# Substitutions in a nanobody against EsaB

The target is the type VII secretion protein EsaB from Macrococcus.

Target sequence: MKNHIDITFQMINSKEKYDLSIPEFITFNELYLLVCDAYQIDVSLNYPIFKNLNKGIVMTPDDIVSEQVISNGDLLILL

Starting nanobody, numbered sequentially along its chain: QVQLVETGGGLVQAGGSLRLSCAASGNITDFYIMGWYRQAPGKQRELVAAIAIDGRIKYADSVQGRFTISRDNAKNAVYLQMNSLTPEDTAVYFCNAGRPRRKPGPLFEDYWGQGTQVTVSS

Predicted structure:
């Protein structure tokens, strides 16, 4: 089924990397909240900014995942 | 435990309309995203339309302006009004619904219906 994309997630101040299957029709703010809920991370950011390290692109909280340039296996860093 | 049941498929002449319905069985509620995908013979399954619980909607470019997605959260149902149908719309249409898993690993658990055939004759 092609309604999810596989990415690696990492917070900027952490060595931990998470392999995630994320739904395409969500915003990056929703992605942040889902990850925090799934991994028991306290929600501390009001405006989560992501960087796709493989593409050199910054994504804002209101951007929709399916509208961004993201390939399977890309590393997304939460700044 | 959750079943998605599609109705409303069938045969229609070009220019005609169909309305697809999909309802989730059981006491499971709060699907975050519901939507419709379609697959024509020999082609990959593609998004037709999706609707989030907050009302955000996305359409595939090929159906924009002709199809309308809606949802009834109380009934845990999603609908697709398909107008101005052409033979290129012929496909099996699948209902999809997803909700947060709230656990490490995949962020959503997704459910799929069995599919309903839509055939548009010229």
């Amino acid at each position: 089924m092609k309604n999810h994309i596989d990415i690696t997630f990492q917070m900027i101040n952490s060595k931990e990397k998470y392999d995630l299957s994320i739904p395409e029709f969500i915003t990056f703010n929703e992605l942040y909240l889902l990850v925090c809920d799934a991994y028991q991370i306290d929600v501390s950011l009001n405006y989560p900014i992501f960087k796709n390290l493989n593409k050199g692109i910054v994504m804002t909280p209101d951007d929709i995942v399916s509208e961004q340039v993201i390939s399977n296996g890309d590393l997304l860093i939460l700044l | 435990q959750v079943q998605l049941v599609e109705t409303g498929g069938g045969l229609v002449q070009a220019g005609g309309s169909l309305r697809l319905s999909c309802a989730a069985s059981g006491n499971i509620t709060d699907f975050y995203i519901m939507g419709w995908y379609r697959q024509a013979p020999g082609k990959q399954r593609e998004l037709v339309a999706a609707i989030a619980i907050d009302g955000r909607i996305k359409y595939a470019d090929s159906v924009q302006g002709r199809f309308t997605i809606s949802r009834d959260n109380a009934k845990n149902a999603v609908y697709l009004q398909m107008n101005s149908l052409t033979p290129e719309d012929t496909a099996v249409y699948f209902c999809n619904a997803g909700r947060p898993r709230r656990k490490p690993g995949p962020l959503f658990e997704d459910y799929w219906g069995q599919g309903t055939q839509v055939t548009v004759s010229s």

All structures and changes in binding here come from prediction, with nothing measured.

## Candidate 1: serine in place of Lys103

The binder's Lys103, in CDR3, only grazes the target's Ala38. The substitution is predicted to impair binding, so the starting sequence remains the working design. Serine keeps the same faint contact, while the binder's framework Trp112 leaves target Asn3. The local contacts do not explain the loss.

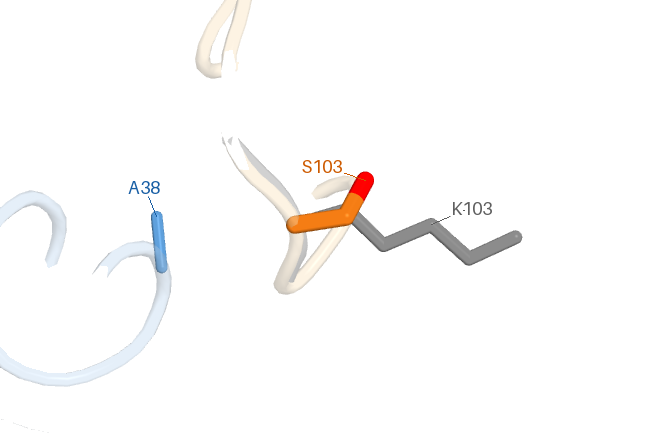
Serine in place of Lys103 beside target Ala38, with the old side chain gray, the new one orange and target residues blue. Dashes in these pictures mark polar contacts in a single prediction; the text counts only contacts that most of the models share.

## Candidate 2: tryptophan in place of Pro104, threonine in place of Pro106, leucine in place of Asp110

In the binder's CDR3, Pro104 rests on target Tyr39, Pro106 brushes target Ser21, and Asp110 packs against and hydrogen-bonds to target His4. Predicted binding is much weaker, and the candidate is dropped. No reliable bound arrangement emerges. Removing the prolines may loosen the loop, and leucine's side chain cannot hydrogen-bond, but these effects cannot be separated.

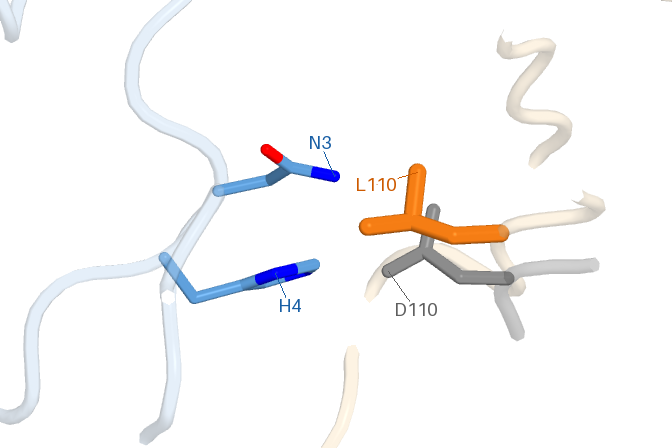
Leucine in place of Asp110, with target Asn3 and His4.

## Candidate 3: valine in place of Phe108

The binder's Phe108, in CDR3, lies against target Pro23 and Leu34. Valine is predicted to impair binding greatly and is not kept. The complex cannot be modelled with confidence. In this sequence, the smaller side chain may leave the hydrophobic patch underfilled.

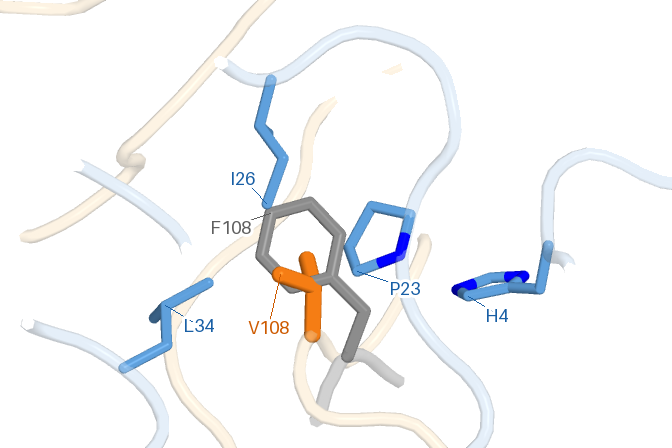
Valine in place of Phe108, with target His4, Pro23, Ile26 and Leu34.

## Candidate 4: glycine in place of Lys58, phenylalanine in place of Arg102, arginine in place of Leu107

The binder's Lys58, in CDR2, packs on target Phe25 and hydrogen-bonds to Ser66. In CDR3, Arg102 forms a salt bridge with target Asp37, while Leu107 nestles against target Leu20, Ile22 and Leu34 and pairs its backbone with Ser21.

Predicted binding is far weaker, and the working design stands. The candidate finds no dependable placement. Losing the lysine side chain, removing a salt bridge and pushing a charge into a nonpolar patch could each contribute.

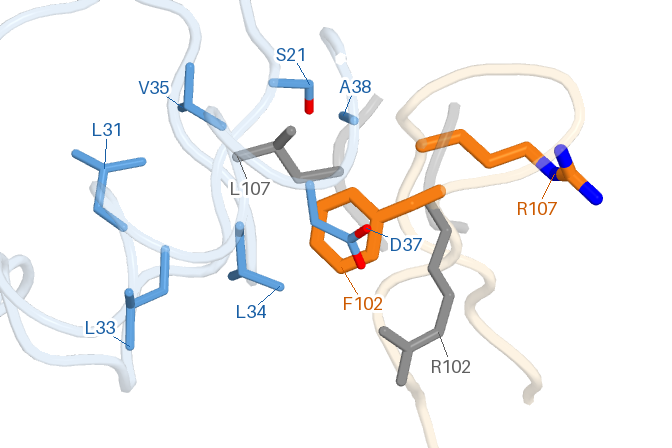
Arginine in place of Leu107 and phenylalanine in place of Arg102, overlaid on the earlier pose near target Ser21, Leu34 and Asp37.

## Candidate 5: glutamine in place of Lys58

This substitution changes only the binder lysine that touches target Phe25 and Ser66. It is predicted to impair binding severely and is discarded. With no trustworthy pose, the cause is uncertain, though shorter, neutral glutamine may be unable to lie along the ring and still reach the serine.

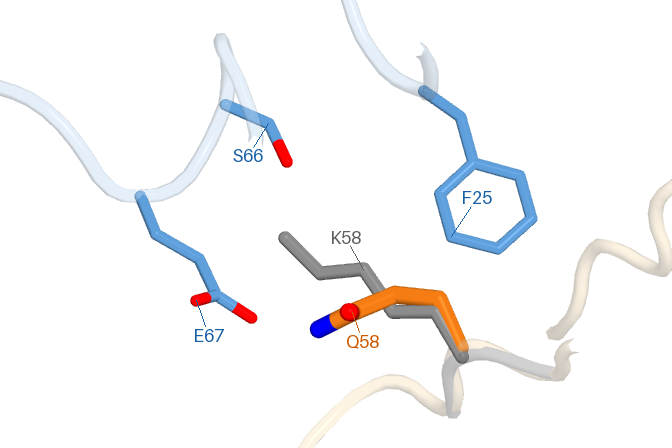
Glutamine in place of Lys58, overlaid on the earlier pose with target Phe25, Ser66 and Glu67.

## Candidate 6: phenylalanine in place of Pro104

The binder's Pro104 sits against target Tyr39. With phenylalanine, predicted binding is much weaker, so proline stays. Again no convincing complex forms in the model. Proline restricts the backbone and may hold a CDR3 shape that other residues do not support.

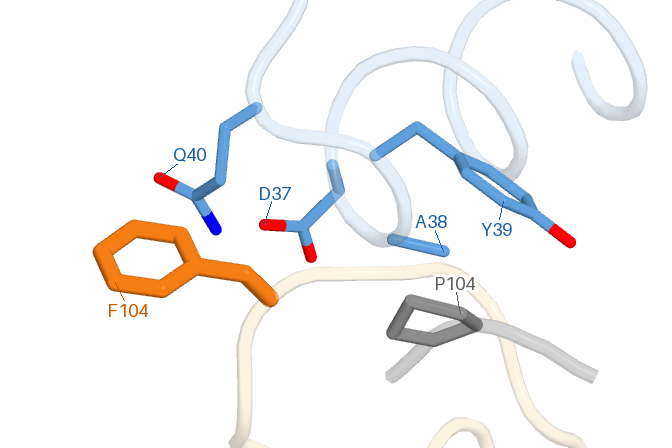
Phenylalanine in place of Pro104, overlaid on the earlier pose with target Asp37, Ala38, Tyr39 and Gln40.

## Candidate 7: proline in place of Ala50

The binder's Ala50, in CDR2, touches target Phe25. Proline is predicted to improve binding, and this candidate becomes the working design.

Pro50 keeps that contact, and the binder's Ala52 joins it. Binder Asp110 gains a hydrogen bond to target Asn3 as Trp112 loses touch with that residue. Proline's nonpolar ring probably makes a better seat for the aromatic side chain.

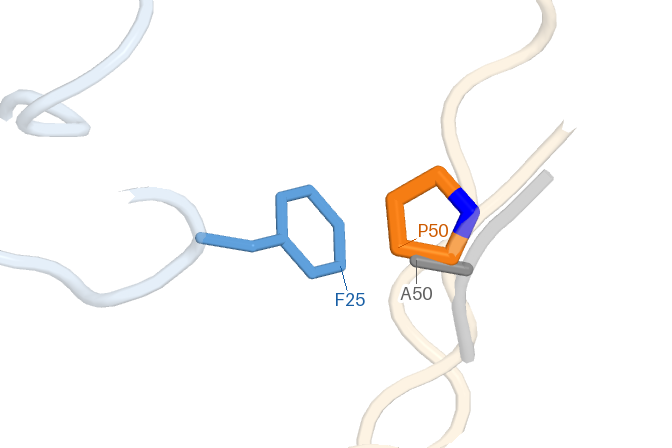
Proline in place of Ala50, with target Phe25.

## Candidate 8: leucine in place of Tyr32

The binder's Tyr32, in CDR1, packs against and hydrogen-bonds to target Glu30. Predicted binding is far weaker with leucine, and the candidate is set aside.

Leucine keeps the packing without the hydrogen bond, and binder Ile33 reaches target Ile26. In CDR3, Leu107 loses target Ile22 and its backbone pairing with Ser21, and Phe108 leaves target Leu34. In this background, the tyrosine may help keep CDR3 seated.

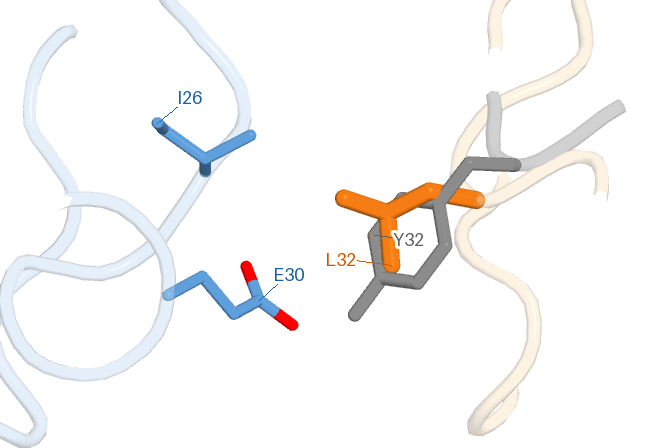
Leucine in place of Tyr32, with target Ile26 and Glu30.

## Candidate 9: valine in place of Phe108, alongside Pro50

In the working design, the binder's Phe108 touches target His4, Pro23 and Leu34. The substitution is predicted to impair binding and is not carried forward.

Valine reaches only Pro23. Binder Tyr32 also loses target Glu30, and Ala52 loses target Phe25, suggesting that shrinking this side chain by itself unsettles the other loops.

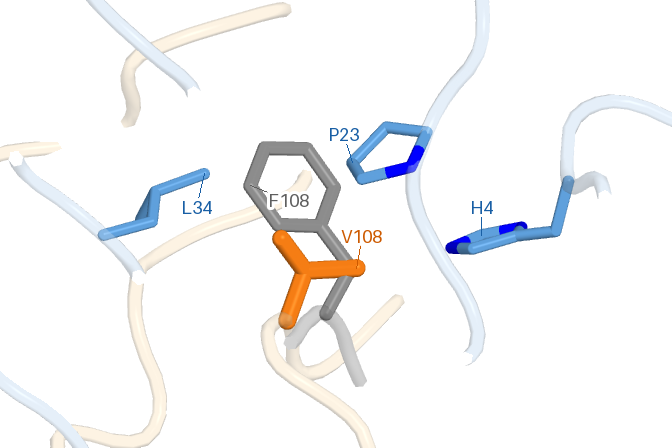
Valine in place of Phe108, with target His4, Pro23 and Leu34.

## Candidate 10: serine in place of Asp30, arginine in place of Pro106, valine in place of Phe108

The binder's Asp30, in CDR1, has no lasting target contact. Pro106 skims target Ser21, and Phe108 covers target His4, Pro23 and Leu34. Predicted binding is stronger, and all three substitutions enter the working design.

Ser30 stays off the interface, Arg106 packs on Ser21, and Val108 keeps all of phenylalanine's partners. Binder Gly105 gains a backbone hydrogen bond to Ser21, Tyr32 reaches Leu34, and framework Leu47 takes over from Arg45 against target Met1. Replacing the proline may let CDR3 settle along the target's strand, close enough for valine to suffice, though no single substitution can be credited.

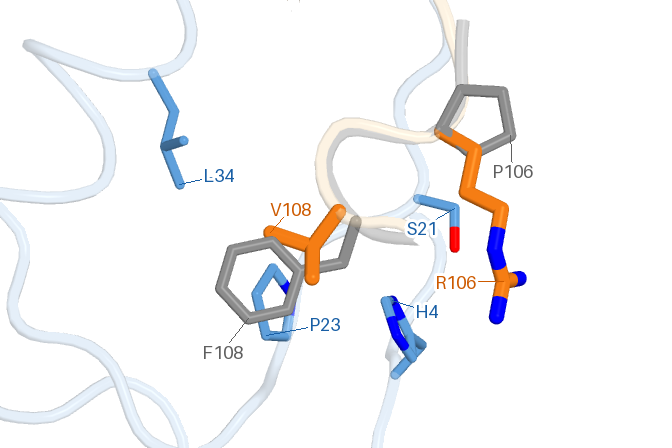
Valine in place of Phe108 and arginine in place of Pro106, with target His4, Ser21, Pro23 and Leu34.

## Candidate 11: arginine in place of Lys58

The binder's Lys58 now packs on target Phe25. Arginine is predicted to impair binding, so lysine is retained.

Arg58 keeps Phe25 and adds a salt bridge to target Glu67. Binder Arg106 gains a hydrogen bond to target His4, while Leu47 loses target Met1. These contacts do not readily explain the result. With glutamine also unfavorable, the position may need lysine's particular shape as well as its charge.

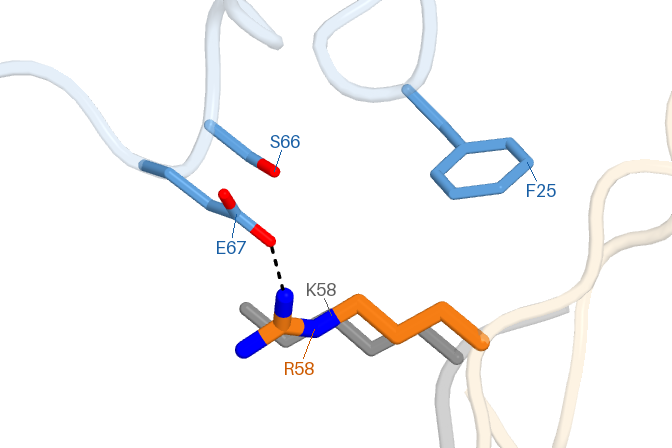
Arginine in place of Lys58, with target Phe25, Ser66 and Glu67.

## Candidate 12: leucine in place of Tyr32, alongside Ser30, Arg106 and Val108

The binder's Tyr32 now packs on target Ile26, Glu30 and Leu34, without its earlier hydrogen bond. Here predicted binding is stronger, and leucine joins the working design.

Leu32 touches the same residues only lightly, and binder Arg106 gains a hydrogen bond to target His4. The contrast with candidate 8 suggests that context matters: with the tyrosine's hydrogen bond already gone and CDR3 altered, a smaller side chain may let the loops settle better.

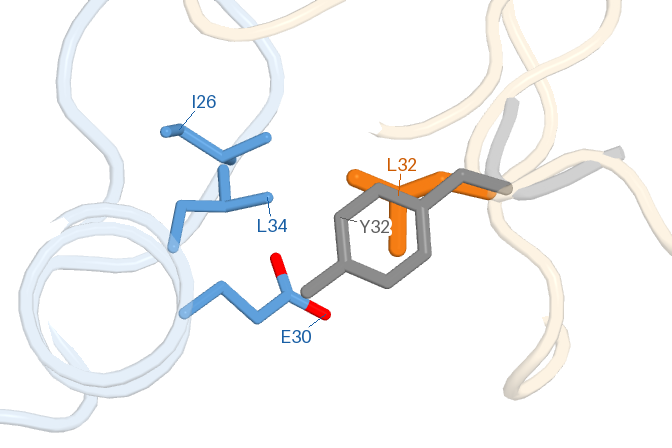
Leucine in place of Tyr32, with target Ile26, Glu30 and Leu34.

## Candidate 13: lysine in place of Arg106

The binder's Arg106 packs on target His4 and Ser21 and hydrogen-bonds to His4. Predicted binding is essentially unchanged, and the working design keeps arginine.

Lysine holds on to Ser21, but neither it nor binder Val108 touches His4. Those histidine contacts therefore seem dispensable, and a long, positive side chain along Ser21 may be enough.

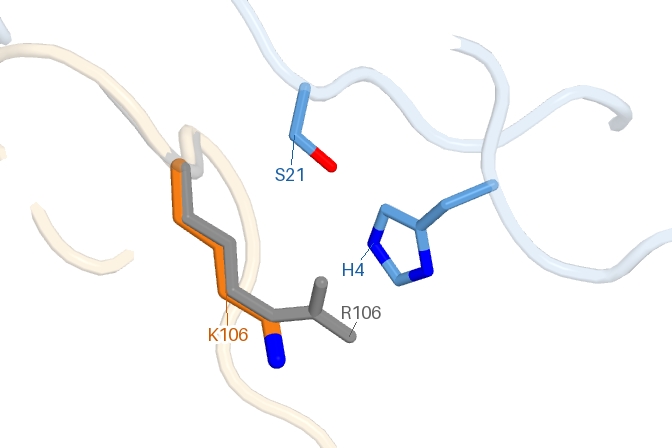
Lysine in place of Arg106, with target His4 and Ser21.

## Candidate 14: serine in place of Gly105, threonine in place of Arg106, alanine in place of Asp110

The binder's Gly105 hydrogen-bonds through its backbone to target Ser21 and Tyr39. Arg106 engages target His4 and Ser21, and Asp110 hydrogen-bonds to target Asn3 and His4. Together, the substitutions are predicted to impair binding greatly, and none is kept.

Ser105 retains only the Ser21 bond, Thr106 scarcely reaches Ser21, and Ala110 has no steady partner. Binder Arg56 loses target Thr27, Leu107 loses Ile22, and Val108 loses His4. New contacts from binder Tyr37 to Asn3 and Lys58 to Met1 apparently cannot offset a weakened CDR3 grip.

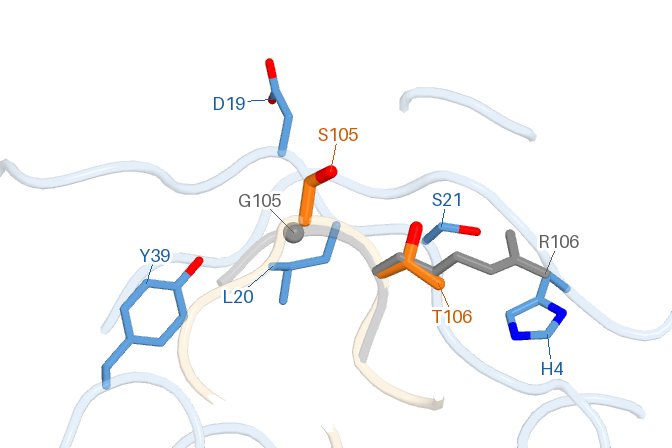
Serine in place of Gly105 and threonine in place of Arg106, with target His4, Asp19, Leu20, Ser21 and Tyr39.

## Candidate 15: asparagine in place of Lys103, alanine in place of Pro104, glutamate in place of Asp110

The binder's Lys103 grazes target Ala38, Pro104 rests on target Tyr39, and Asp110 hydrogen-bonds to target Asn3 and His4. Predicted binding is much weaker, leaving the working design unchanged.

Asn103 and Ala104 form backbone hydrogen bonds to Ala38 and Tyr39, respectively. Glu110 bonds to Asn3 but only packs on His4. Binder Leu32 gains packing on target Leu34 and Tyr37 bonds to Asn3, yet Arg102 loses packing on Asp37, Gly105 its Tyr39 bond, and Val108 its His4 contact. CDR3 appears to shift, though the responsible substitution is unknown.

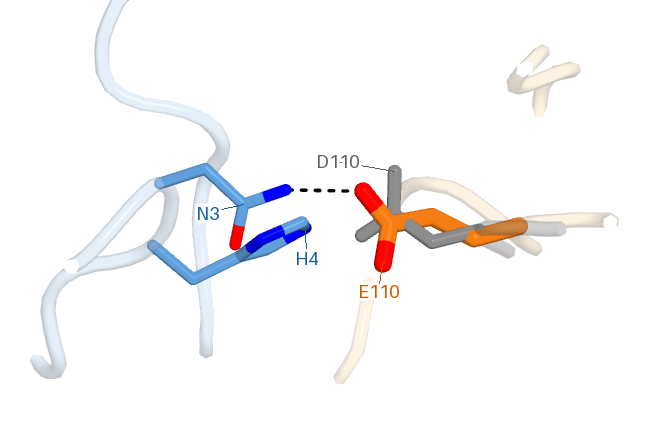
Glutamate in place of Asp110, with target Asn3 and His4.

## Candidate 16: leucine in place of Ile33, proline in place of Arg106, tyrosine in place of Val108

The binder's Ile33, in CDR1, packs on target Phe25. Arg106 meets target His4 and Ser21, and Val108 meets target His4, Pro23 and Leu34. The combination is predicted to impair binding sharply and is dropped.

No credible pose results. Proline and an aromatic ring resemble the starting CDR3, which also fared poorly with Leu32, but the change beside Phe25 could equally contribute.

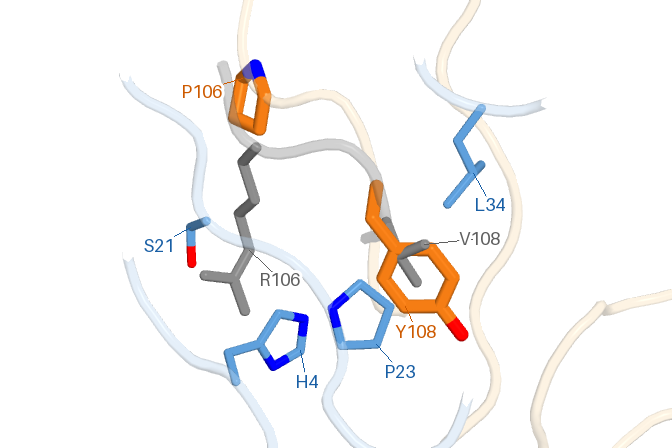
Tyrosine in place of Val108 and proline in place of Arg106, with target His4, Ser21, Pro23 and Leu34.

## The final design

Candidate 12 is the best overall, carrying Ser30, Leu32, Pro50, Arg106 and Val108. Its predicted binding is far stronger than the starting nanobody's, and its interface is modelled with confidence.

Final sequence: QVQLVETGGGLVQAGGSLRLSCAASGNITSFLIMGWYRQAPGKQRELVAPIAIDGRIKYADSVQGRFTISRDNAKNAVYLQMNSLTPEDTAVYFCNAGRPRRKPGRLVEDYWGQGTQVTVSS

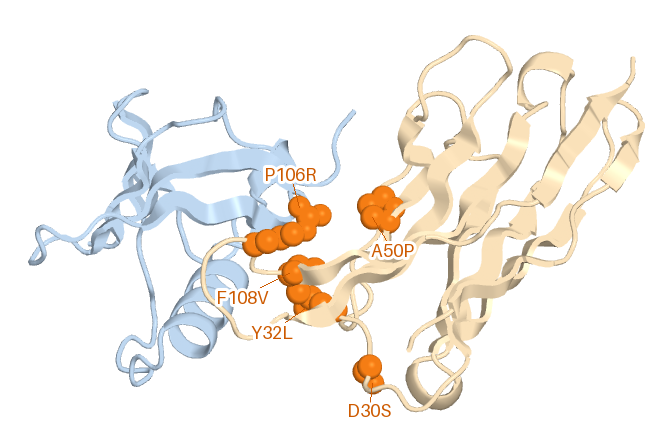
The whole final complex, with the target pale blue, the binder pale orange and side chains that differ from the start as orange spheres.

## What EsaB wants from a binder

The predictions favor a nonpolar seat for target Phe25, built from binder Ile33, Pro50 and Ala52 and flanked by Arg56 and Lys58. They also favor a CDR3 that pairs with target Ser21 through the backbones of Gly105 and Leu107, while hydrophobic Pro100, Leu107 and Val108 cover the patch formed by target Leu20, Ile22, Pro23 and Leu34. Binder position 106 accepts arginine or lysine.

Around this core, the favored design pairs binder Arg56 with target Glu30, Arg102 with Asp37, and Asp110 with Asn3 and His4, although none of these binder residues is tested alone.

The predictions argue against replacing binder Lys58, Lys103 or Pro104, even when a substitution adds a salt bridge or hydrogen bond. Smaller hydrophobic side chains at binder positions 32 and 108 are favored only in context: valine together with Ser30 and Arg106, and leucine once all three are present.